Target, a VapC toxin family PIN domain ribonuclease from Planctomycetia: MRLLLDTNRYGDVVNRDREVIERLQVATEVWLPLVVLGEIRAGFALGSRRSKNERRLAEFLQFQGVGVLLPDEETARHYAEIAADLRRQGSPIPTNDIWIAAQALQHNLTLDTRDEHFRKVPGLKLWKA

Starting antibody Fv, with VH and VL each numbered sequentially: VH: EVQLQQSGPELVKPGASVKISCKASGYITIFDLINWMKQSPEKSLEWIGEINMNRGTTTDNQKFKAKATLTVDKSSSTAYMQLKSLTSEDSAVYYCARNPIFYWGQGTSVTVSS VL: DIVLTQSPASLAVSLGQRATISCRASESVFKYGKEKLQWYQQKPGQPPKVLIYAASKLDSGVPARFSGSGSGTDFSLNIHPVEEDDIAMYFCQQLVKYPYTFGGGTKLEIK

Predicted structure:
Amino acid sequence: MRLLLDTNRYGDVVNRDREVIERLQVATEVWLPLVVLGEIRAGFALGSRRSKNERRLAEFLQFQGVGVLLPDEETARHYAEIAADLRRQGSPIPTNDIWIAAQALQHNLTLDTRDEHFRKVPGLKLWKA
Amino acid sequence: EVQLQQSGPELVKPGASVKISCKASGYITIFDLINWMKQSPEKSLEWIGEINMNRGTTTDNQKFKAKATLTVDKSSSTAYMQLKSLTSEDSAVYYCARNPIFYWGQGTSVTVSS
Amino acid sequence: DIVLTQSPASLAVSLGQRATISCRASESVFKYGKEKLQWYQQKPGQPPKVLIYAASKLDSGVPARFSGSGSGTDFSLNIHPVEEDDIAMYFCQQLVKYPYTFGGGTKLEIK
Repeated sequence: MRLLLDTNRYGDVVNRDREVIERLQVATEVWLPLVVLGEIRAGFALGSRRSKNERRLAEFLQFQGVGVLLPDEETARHYAEIAADLRRQGSPIPTNDIWIAAQALQHNLTLDTRDEHFRKVPGLKLWKA
Repeated sequence: EVQLQQSGPELVKPGASVKISCKASGYITIFDLINWMKQSPEKSLEWIGEINMNRGTTTDNQKFKAKATLTVDKSSSTAYMQLKSLTSEDSAVYYCARNPIFYWGQGTSVTVSS
Repeated sequence: DIVLTQSPASLAVSLGQRATISCRASESVFKYGKEKLQWYQQKPGQPPKVLIYAASKLDSGVPARFSGSGSGTDFSLNIHPVEEDDIAMYFCQQLVKYPYTFGGGTKLEIK
């Protein structure tokens, strides 16, 4: 199982959510999109425990099979198709969520998220309980 | 607070088998994998393979596939490595280590002598 | 298999001077957005201890006189200033591709 996490799911790992942890323990790959990394670190900048939180993130990223996904021109093509489809549906989602979905489609990853916005993206694999 | 406790030293005769244990304690969030390494008397290090503590699935170094068998007892959080058909070339210190290969056991010395 | 070539095999350095150990990989060790290379120190009778991960990041509690550098295929471990406590074997390991191979090791001595 090859997973892509959103910001809230990273939070669930930090908070030791049992179901999320068990899922990650059997995954073969776990990915953070760059925009998710940005959202996580923006949260650190607003809080009082920045250096502890940065160290925890660095340790998480050192596990075998854990990585960060950088967008490229192919990501932008997926972004454009998703954005157009959502506009035709009349169902816009936040811009960062479009980038997350684009990377999930580009790399054929299962998105692990609590956000129901993503159900509106055609062809997107979502983790189901 | 992750700890790995290995079984004690083994002195064995050529042709015998030995089973080394590695008991894991402490919390780890993802990819609960135990890796096994061999260190020869000349200090060279070799990776033998890894086992998933939850699934029991292995990834083996082909060099050691006929020599080493990796297993796990999930209920006791203990990984095992069995070495078979021992020769003097198998005399070494064997280590287990937990992903991300930061937490090493104390090592198990295996001496094969006639 | 990725071959890691460590040099020198043995190094004698005066106290307070710089020691430099090289590790060259037969192919890139870059994956998951990072250099999947670790450096270890091993003293007699002890398991290897991680010094550097991701090629350049100090593990917790490791003195700042240790540093790692390099990318792709060429990596170095630097110790400056060298202290008596640094007498040990040093190894590099790649964690990018199975089997997770090690360098041949470097023995550091004080002259």

All structures and binding outcomes here were predicted by computation, and none was measured.

## Mutant 1: VH 27 and 31

VH Tyr27Asn with VH Phe31Val left predicted affinity about the same, so the starting design was kept. Tyr27 had rested against target Arg16, which Asn only grazed. Val31 still met target Phe63 but lost the ring's reach to Val66. A new hydrogen bond from VL Gln38 to target Gln62 may have offset these losses.

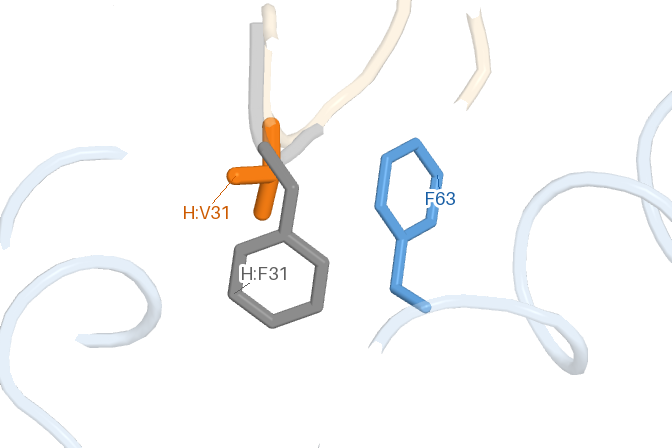
VH Phe31Val beside target Phe63, with the old binder overlaid on the new pose (old side chain gray, new orange, target residues blue). The close-ups each come from a single predicted structure, whose polar contacts are dashed; a bond that most other predictions lack is treated as absent in the text.

## Mutant 2: VH 28

VH Ile28Pro was predicted to improve binding and was carried forward. In CDR-H1, Ile28 had made no lasting target contact, whereas Pro lay against target Arg16 and hydrogen-bonded to it through its backbone. VH Pro100 and Phe102 also gained contact with target Glu59 and Arg55, respectively. Proline restricts the backbone, so it may have held the loop in a shape suited to this surface.

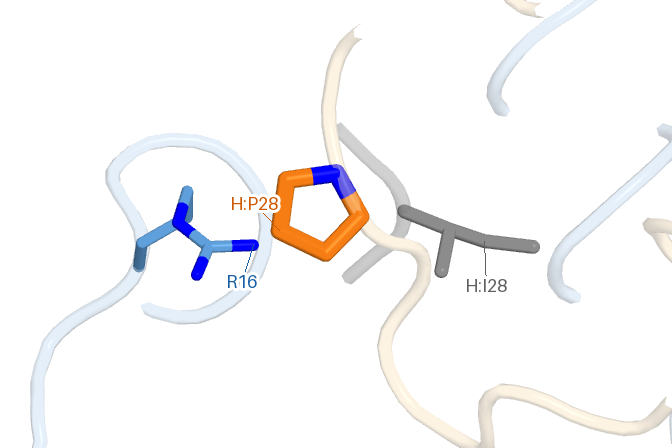
VH Ile28Pro beside target Arg16, with the old binder overlaid on the new pose.

## Mutant 3: VH 103 and VL 33

With VH Tyr103Ile and VL Gly33Tyr, predicted binding was weaker, and both were dropped. Tyr103 had contacted target Arg55 and hydrogen-bonded to Glu59, while VL Gly33 had skimmed target Trp31 and Val68. The mutant could not be placed reliably on the target, so its contacts were unknown. Either the lost hydroxyl and ring or the bulk replacing glycine could have been responsible.

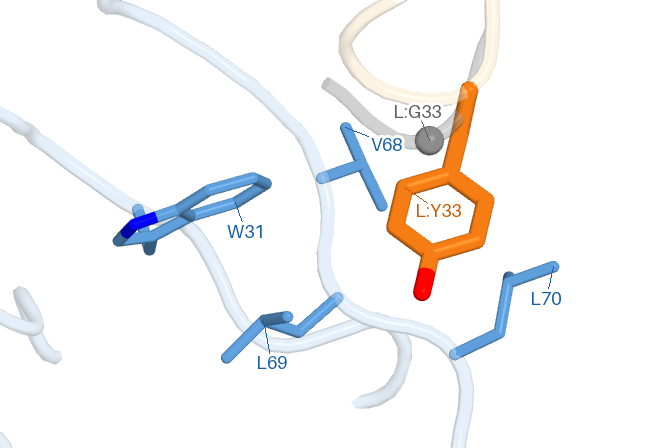
VL Gly33Tyr near target Trp31, Val68 and Leu70.

## Mutant 4: VL 34 and 36

VL Lys34Arg and VL Lys36Arg together were predicted to stabilize the complex, and both were retained. Lys34 had hydrogen-bonded to the backbone of target Leu61 and Val66, and Lys36 to that of Gln62. Now Arg36 took over the bonds to Leu61 and Val66, while Arg34 stayed against Leu61. Arginine's broad guanidinium group can bridge backbone carbonyls, a plausible advantage where this target helix ends.

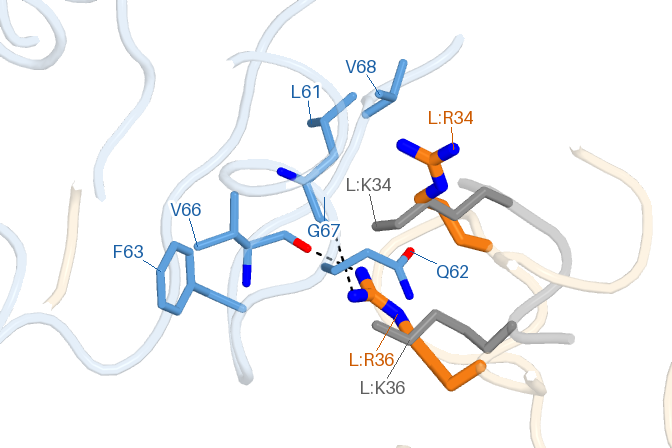
VL Lys34Arg and Lys36Arg around target Leu61, Gln62 and Val66.

## Mutant 5: VL 32 and 33

Predicted affinity was higher with VL Tyr32Phe and VL Gly33Asn, which joined the best design so far. Phe32 kept tyrosine's contacts with target Trp31, Gly65 and Val66 and added Glu29, but lost a backbone hydrogen bond to Val68. Asn33 bonded to that residue's backbone, which glycine had not done. The pair seemed to divide the work, with a ring covering the target's strands and an amide binding their edge.

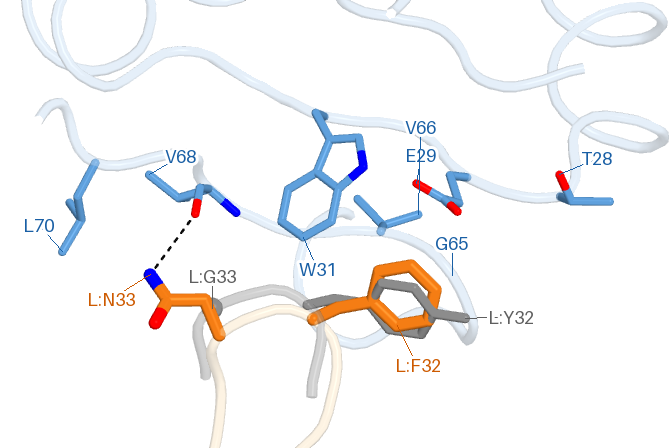
VL Tyr32Phe and Gly33Asn near target Glu29, Trp31, Val66 and Val68.

## Mutant 6: VH 55 and VL 54

VH Arg55Lys plus VL Ala54Asn was predicted to impair binding and was set aside. Like the arginine before it, Lys55 only brushed target Gln25 and Val26. VL Asn54 turned a faint contact with target Gln62 into a hydrogen bond, but VH Phe31 lost target Val66 and VL Arg34 lost target Leu61. The polar gain apparently did not repay the lost packing.

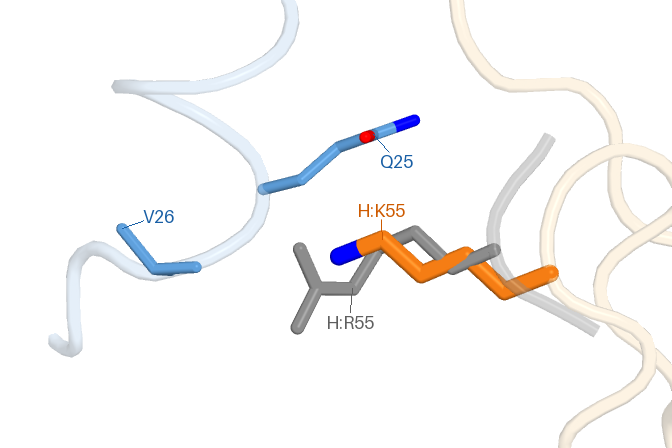
VH Arg55Lys near target Gln25 and Val26.

## Mutant 7: VH 33 and 99

VH Leu33Val and VH Asn99Ser made no appreciable difference to predicted binding and were not adopted. Val33 met target Phe63 as leucine had. The shorter Ser99 gave up asparagine's hydrogen bond to target Glu59, and VH Phe31 slipped off target Val66. Neither contact appeared essential in this setting.

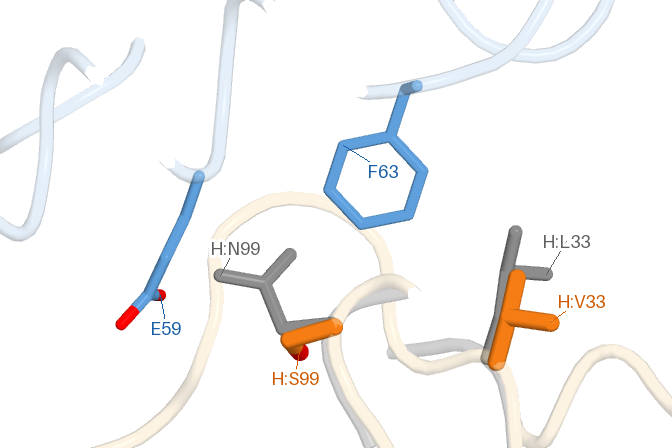
VH Leu33Val and Asn99Ser near target Glu59 and Phe63.

## Mutant 8: VL 32 and 96

Combining VL Phe32Tyr with VL Val96Asp was predicted to destabilize the complex, so neither was kept. Tyr32 traded target Glu29 for Gly67. Asp96, replacing a valine that had grazed target Gln64, formed a backbone hydrogen bond to it, as did VL Leu95. However, VH Phe102 and VL Tyr53 both lost contact with target Gln62, which may have outweighed the new bonds.

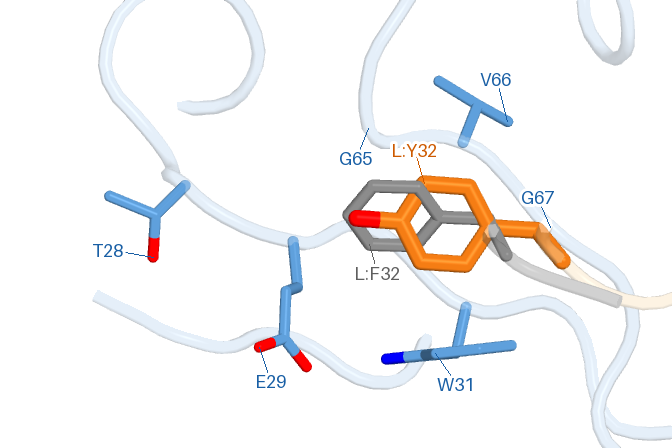
VL Phe32Tyr near target Glu29, Trp31, Val66 and Gly67.

## Mutant 9: VH 30 and VL 95

For VH Ile30Val with VL Leu95Thr, predicted binding was stronger, and this became the best design so far. Ile30 had touched target Val13 and Phe60. Val also reached Ile21 and Leu24 and made a backbone hydrogen bond to Gln25. VH Thr29 gained a backbone bond to target Arg16, although VH Phe31 lost target Phe60. VL Thr95, like leucine, stayed peripheral. The smaller valine may have settled better among the hydrophobic helix residues, but it was not tested alone.

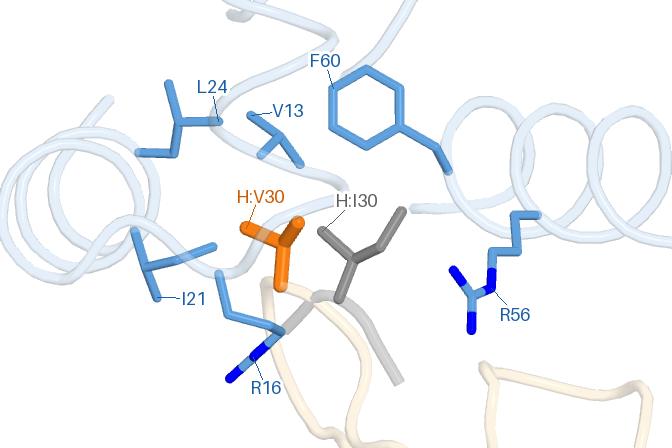
VH Ile30Val among target Val13, Ile21, Leu24 and Phe60.

## Mutant 10: VH 57

Predicted affinity was essentially unchanged by VH Thr57Lys, and threonine stayed. Neither residue made sustained target contact from this CDR-H2 position, so the added charge presumably had no partner.

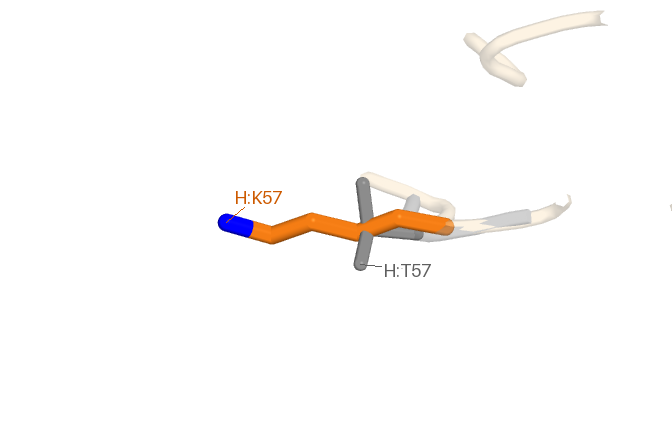
VH Thr57Lys, with no target residue close enough to be drawn.

## Mutant 11: VH 31 and VL 32

VH Phe31Thr together with VL Phe32Tyr gave lower predicted affinity and was discarded. Phe31 had spanned target Leu24, Gln25, Phe63 and Val66, whereas Thr only skimmed Phe63. VL Tyr32 held target Trp31 and Gly65 but lost Glu29 and Val66. Both sites gave up packing, so the cost could not be assigned to either.

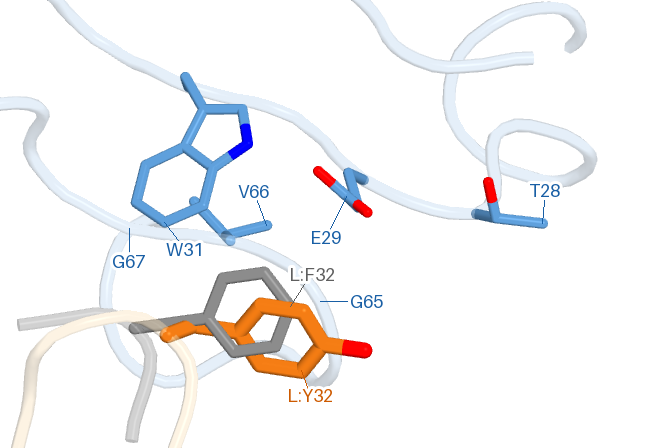
VL Phe32Tyr near target Glu29, Trp31, Gly65 and Val66.

## Mutant 12: VH 101 and VL 34

VH Ile101Gly and VL Arg34Asn left the predicted stability of the complex about level and were not kept. Gly101 lost isoleucine's contact with target Gln62, and Asn34 only grazed target Leu61, where arginine had rested. Other contacts also went, including the bond from VH Tyr103 to target Glu59. New salt bridges, from VH Asp32 to target Arg16 and from VH Arg98 to target Glu59, may have compensated.

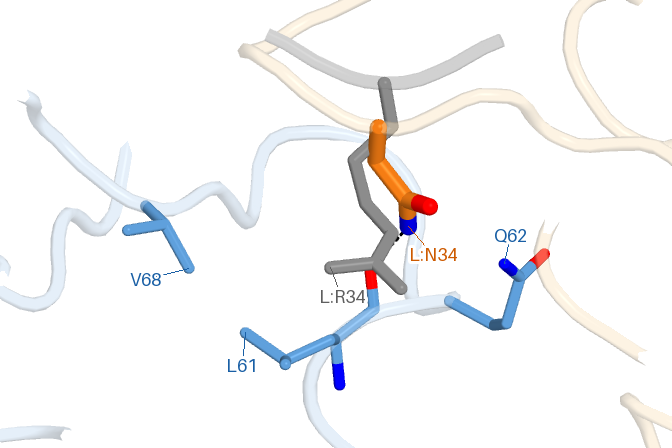
VL Arg34Asn near target Leu61 and Gln62.

## Mutant 13: VH 102

VH Phe102Tyr was predicted to impair binding, so phenylalanine remained. Its CDR-H3 ring had lain along target Arg55, Glu59 and Gln62 on one helix face, while Tyr made only glancing contact with Arg55 and Glu59. The added hydroxyl probably did not fit and displaced the ring. Gains elsewhere, including a bond from VL Arg34 to target Gln62, did not make up for this.

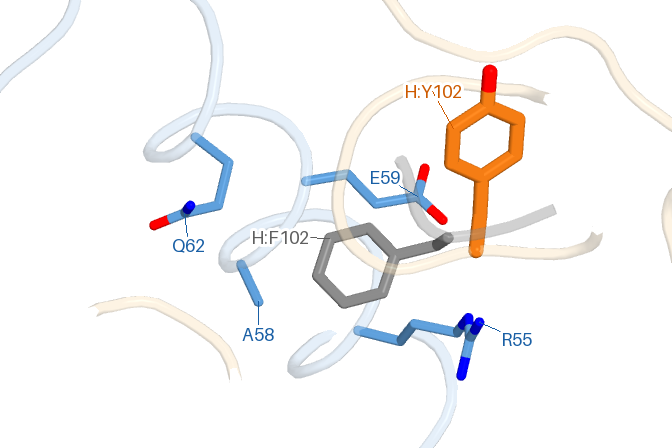
VH Phe102Tyr near target Arg55, Glu59 and Gln62.

## Mutant 14: VH 32 and VL 33

Predicted binding was weaker with VH Asp32Ser and VL Asn33Val, and the pair was rejected. Neither Asp nor Ser at VH 32 held a steady target contact. VL Val33 kept target Leu70 and added Trp31, but could not reproduce asparagine's hydrogen bond to the Val68 backbone. That loss was the likelier cause, despite new polar contacts elsewhere.

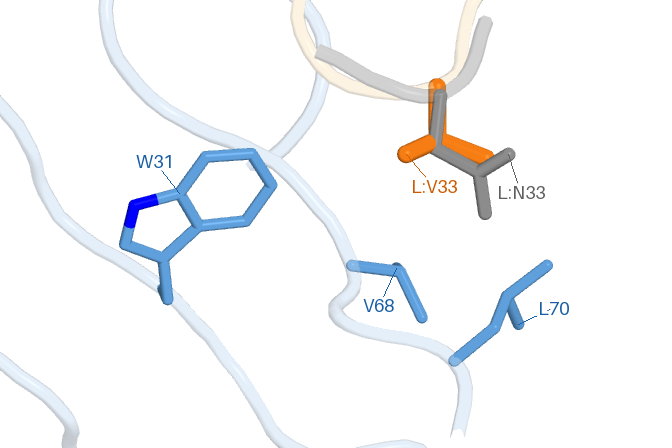
VL Asn33Val near target Trp31, Val68 and Leu70.

## Mutant 15: VH 27

VH Tyr27Phe had little effect on predicted affinity, and tyrosine was retained. By now Tyr27 leaned on target Glu59 and hydrogen-bonded to it, whereas Phe only brushed Arg56. VH Tyr103 lost its bond to target Glu59 too, but VH Arg98 formed a salt bridge there, suggesting that this carboxylate could change partners at little cost.

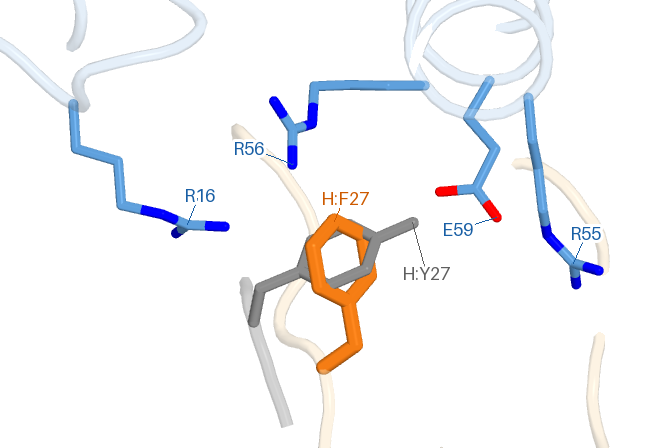
VH Tyr27Phe near target Arg56 and Glu59.

## Mutant 16: VL 32

VL Phe32Asn was predicted to destabilize the complex and was not adopted. Phe had covered target Glu29, Trp31, Gly65 and Val66. Asn kept Trp31 and bonded to the Gly65 backbone, while neighboring VL Asn33 lost target Leu70. A small amide seemed a poor replacement for a broad ring on this patch.

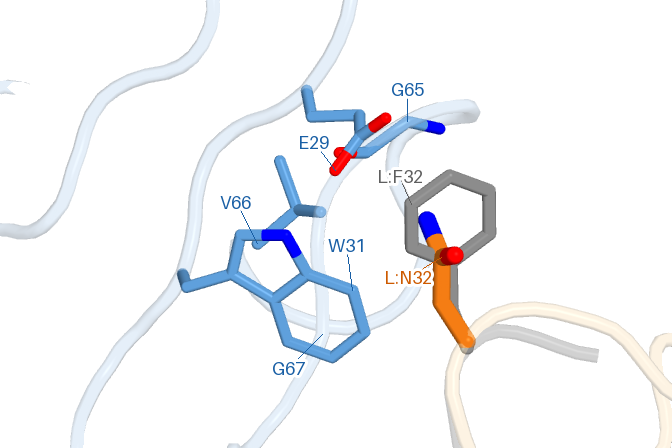
VL Phe32Asn near target Glu29, Trp31, Gly65 and Val66.

## The design and its target

Mutant 9 was the best overall, with a confidently modelled interface and far stronger predicted binding than the start. It carried VH Ile28Pro and Ile30Val, and VL Tyr32Phe, Gly33Asn, Lys34Arg, Lys36Arg and Leu95Thr.

Final sequence: VH: EVQLQQSGPELVKPGASVKISCKASGYPTVFDLINWMKQSPEKSLEWIGEINMNRGTTTDNQKFKAKATLTVDKSSSTAYMQLKSLTSEDSAVYYCARNPIFYWGQGTSVTVSS VL: DIVLTQSPASLAVSLGQRATISCRASESVFKFNRERLQWYQQKPGQPPKVLIYAASKLDSGVPARFSGSGSGTDFSLNIHPVEEDDIAMYFCQQTVKYPYTFGGGTKLEIK

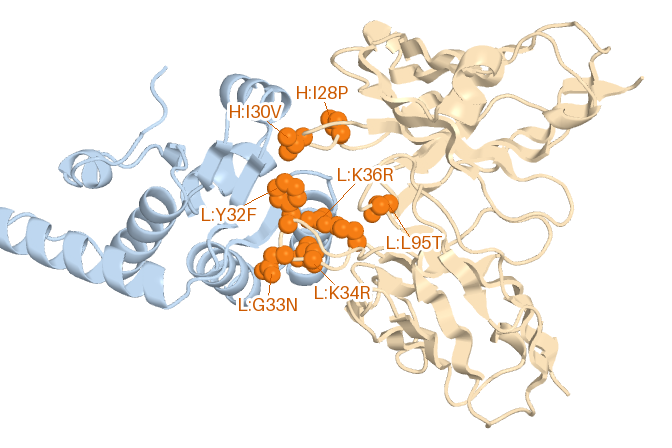
The final complex, with the target pale blue, the binder pale orange and side chains that differ from the start as orange spheres.

The predictions favored an interface carried by three loops. In CDR-H1, they favored VH Pro28 against target Arg16, a compact hydrophobic side chain at VH 30 near target Leu24 and Phe60, and an aromatic ring at VH 31 over target Phe63 and Val66. In CDR-H3, they favored VH Phe102 along the helix from target Arg55 to Gln62, with VH Tyr103 supplying hydrogen bonds. In CDR-L1, they favored VL Phe32 over target Trp31, and VL Asn33 and Arg36 bonding to exposed target backbone. VH 27, 33, 57, 99 and 101 and VL 34 tolerated the substitutions tried.

The clearest things to avoid, each tested alone, were tyrosine at VH 102 and asparagine at VL 32. Paired substitutions also argued, less firmly, against hydrophobic residues at VL 33 and against trading established packing for new hydrogen bonds.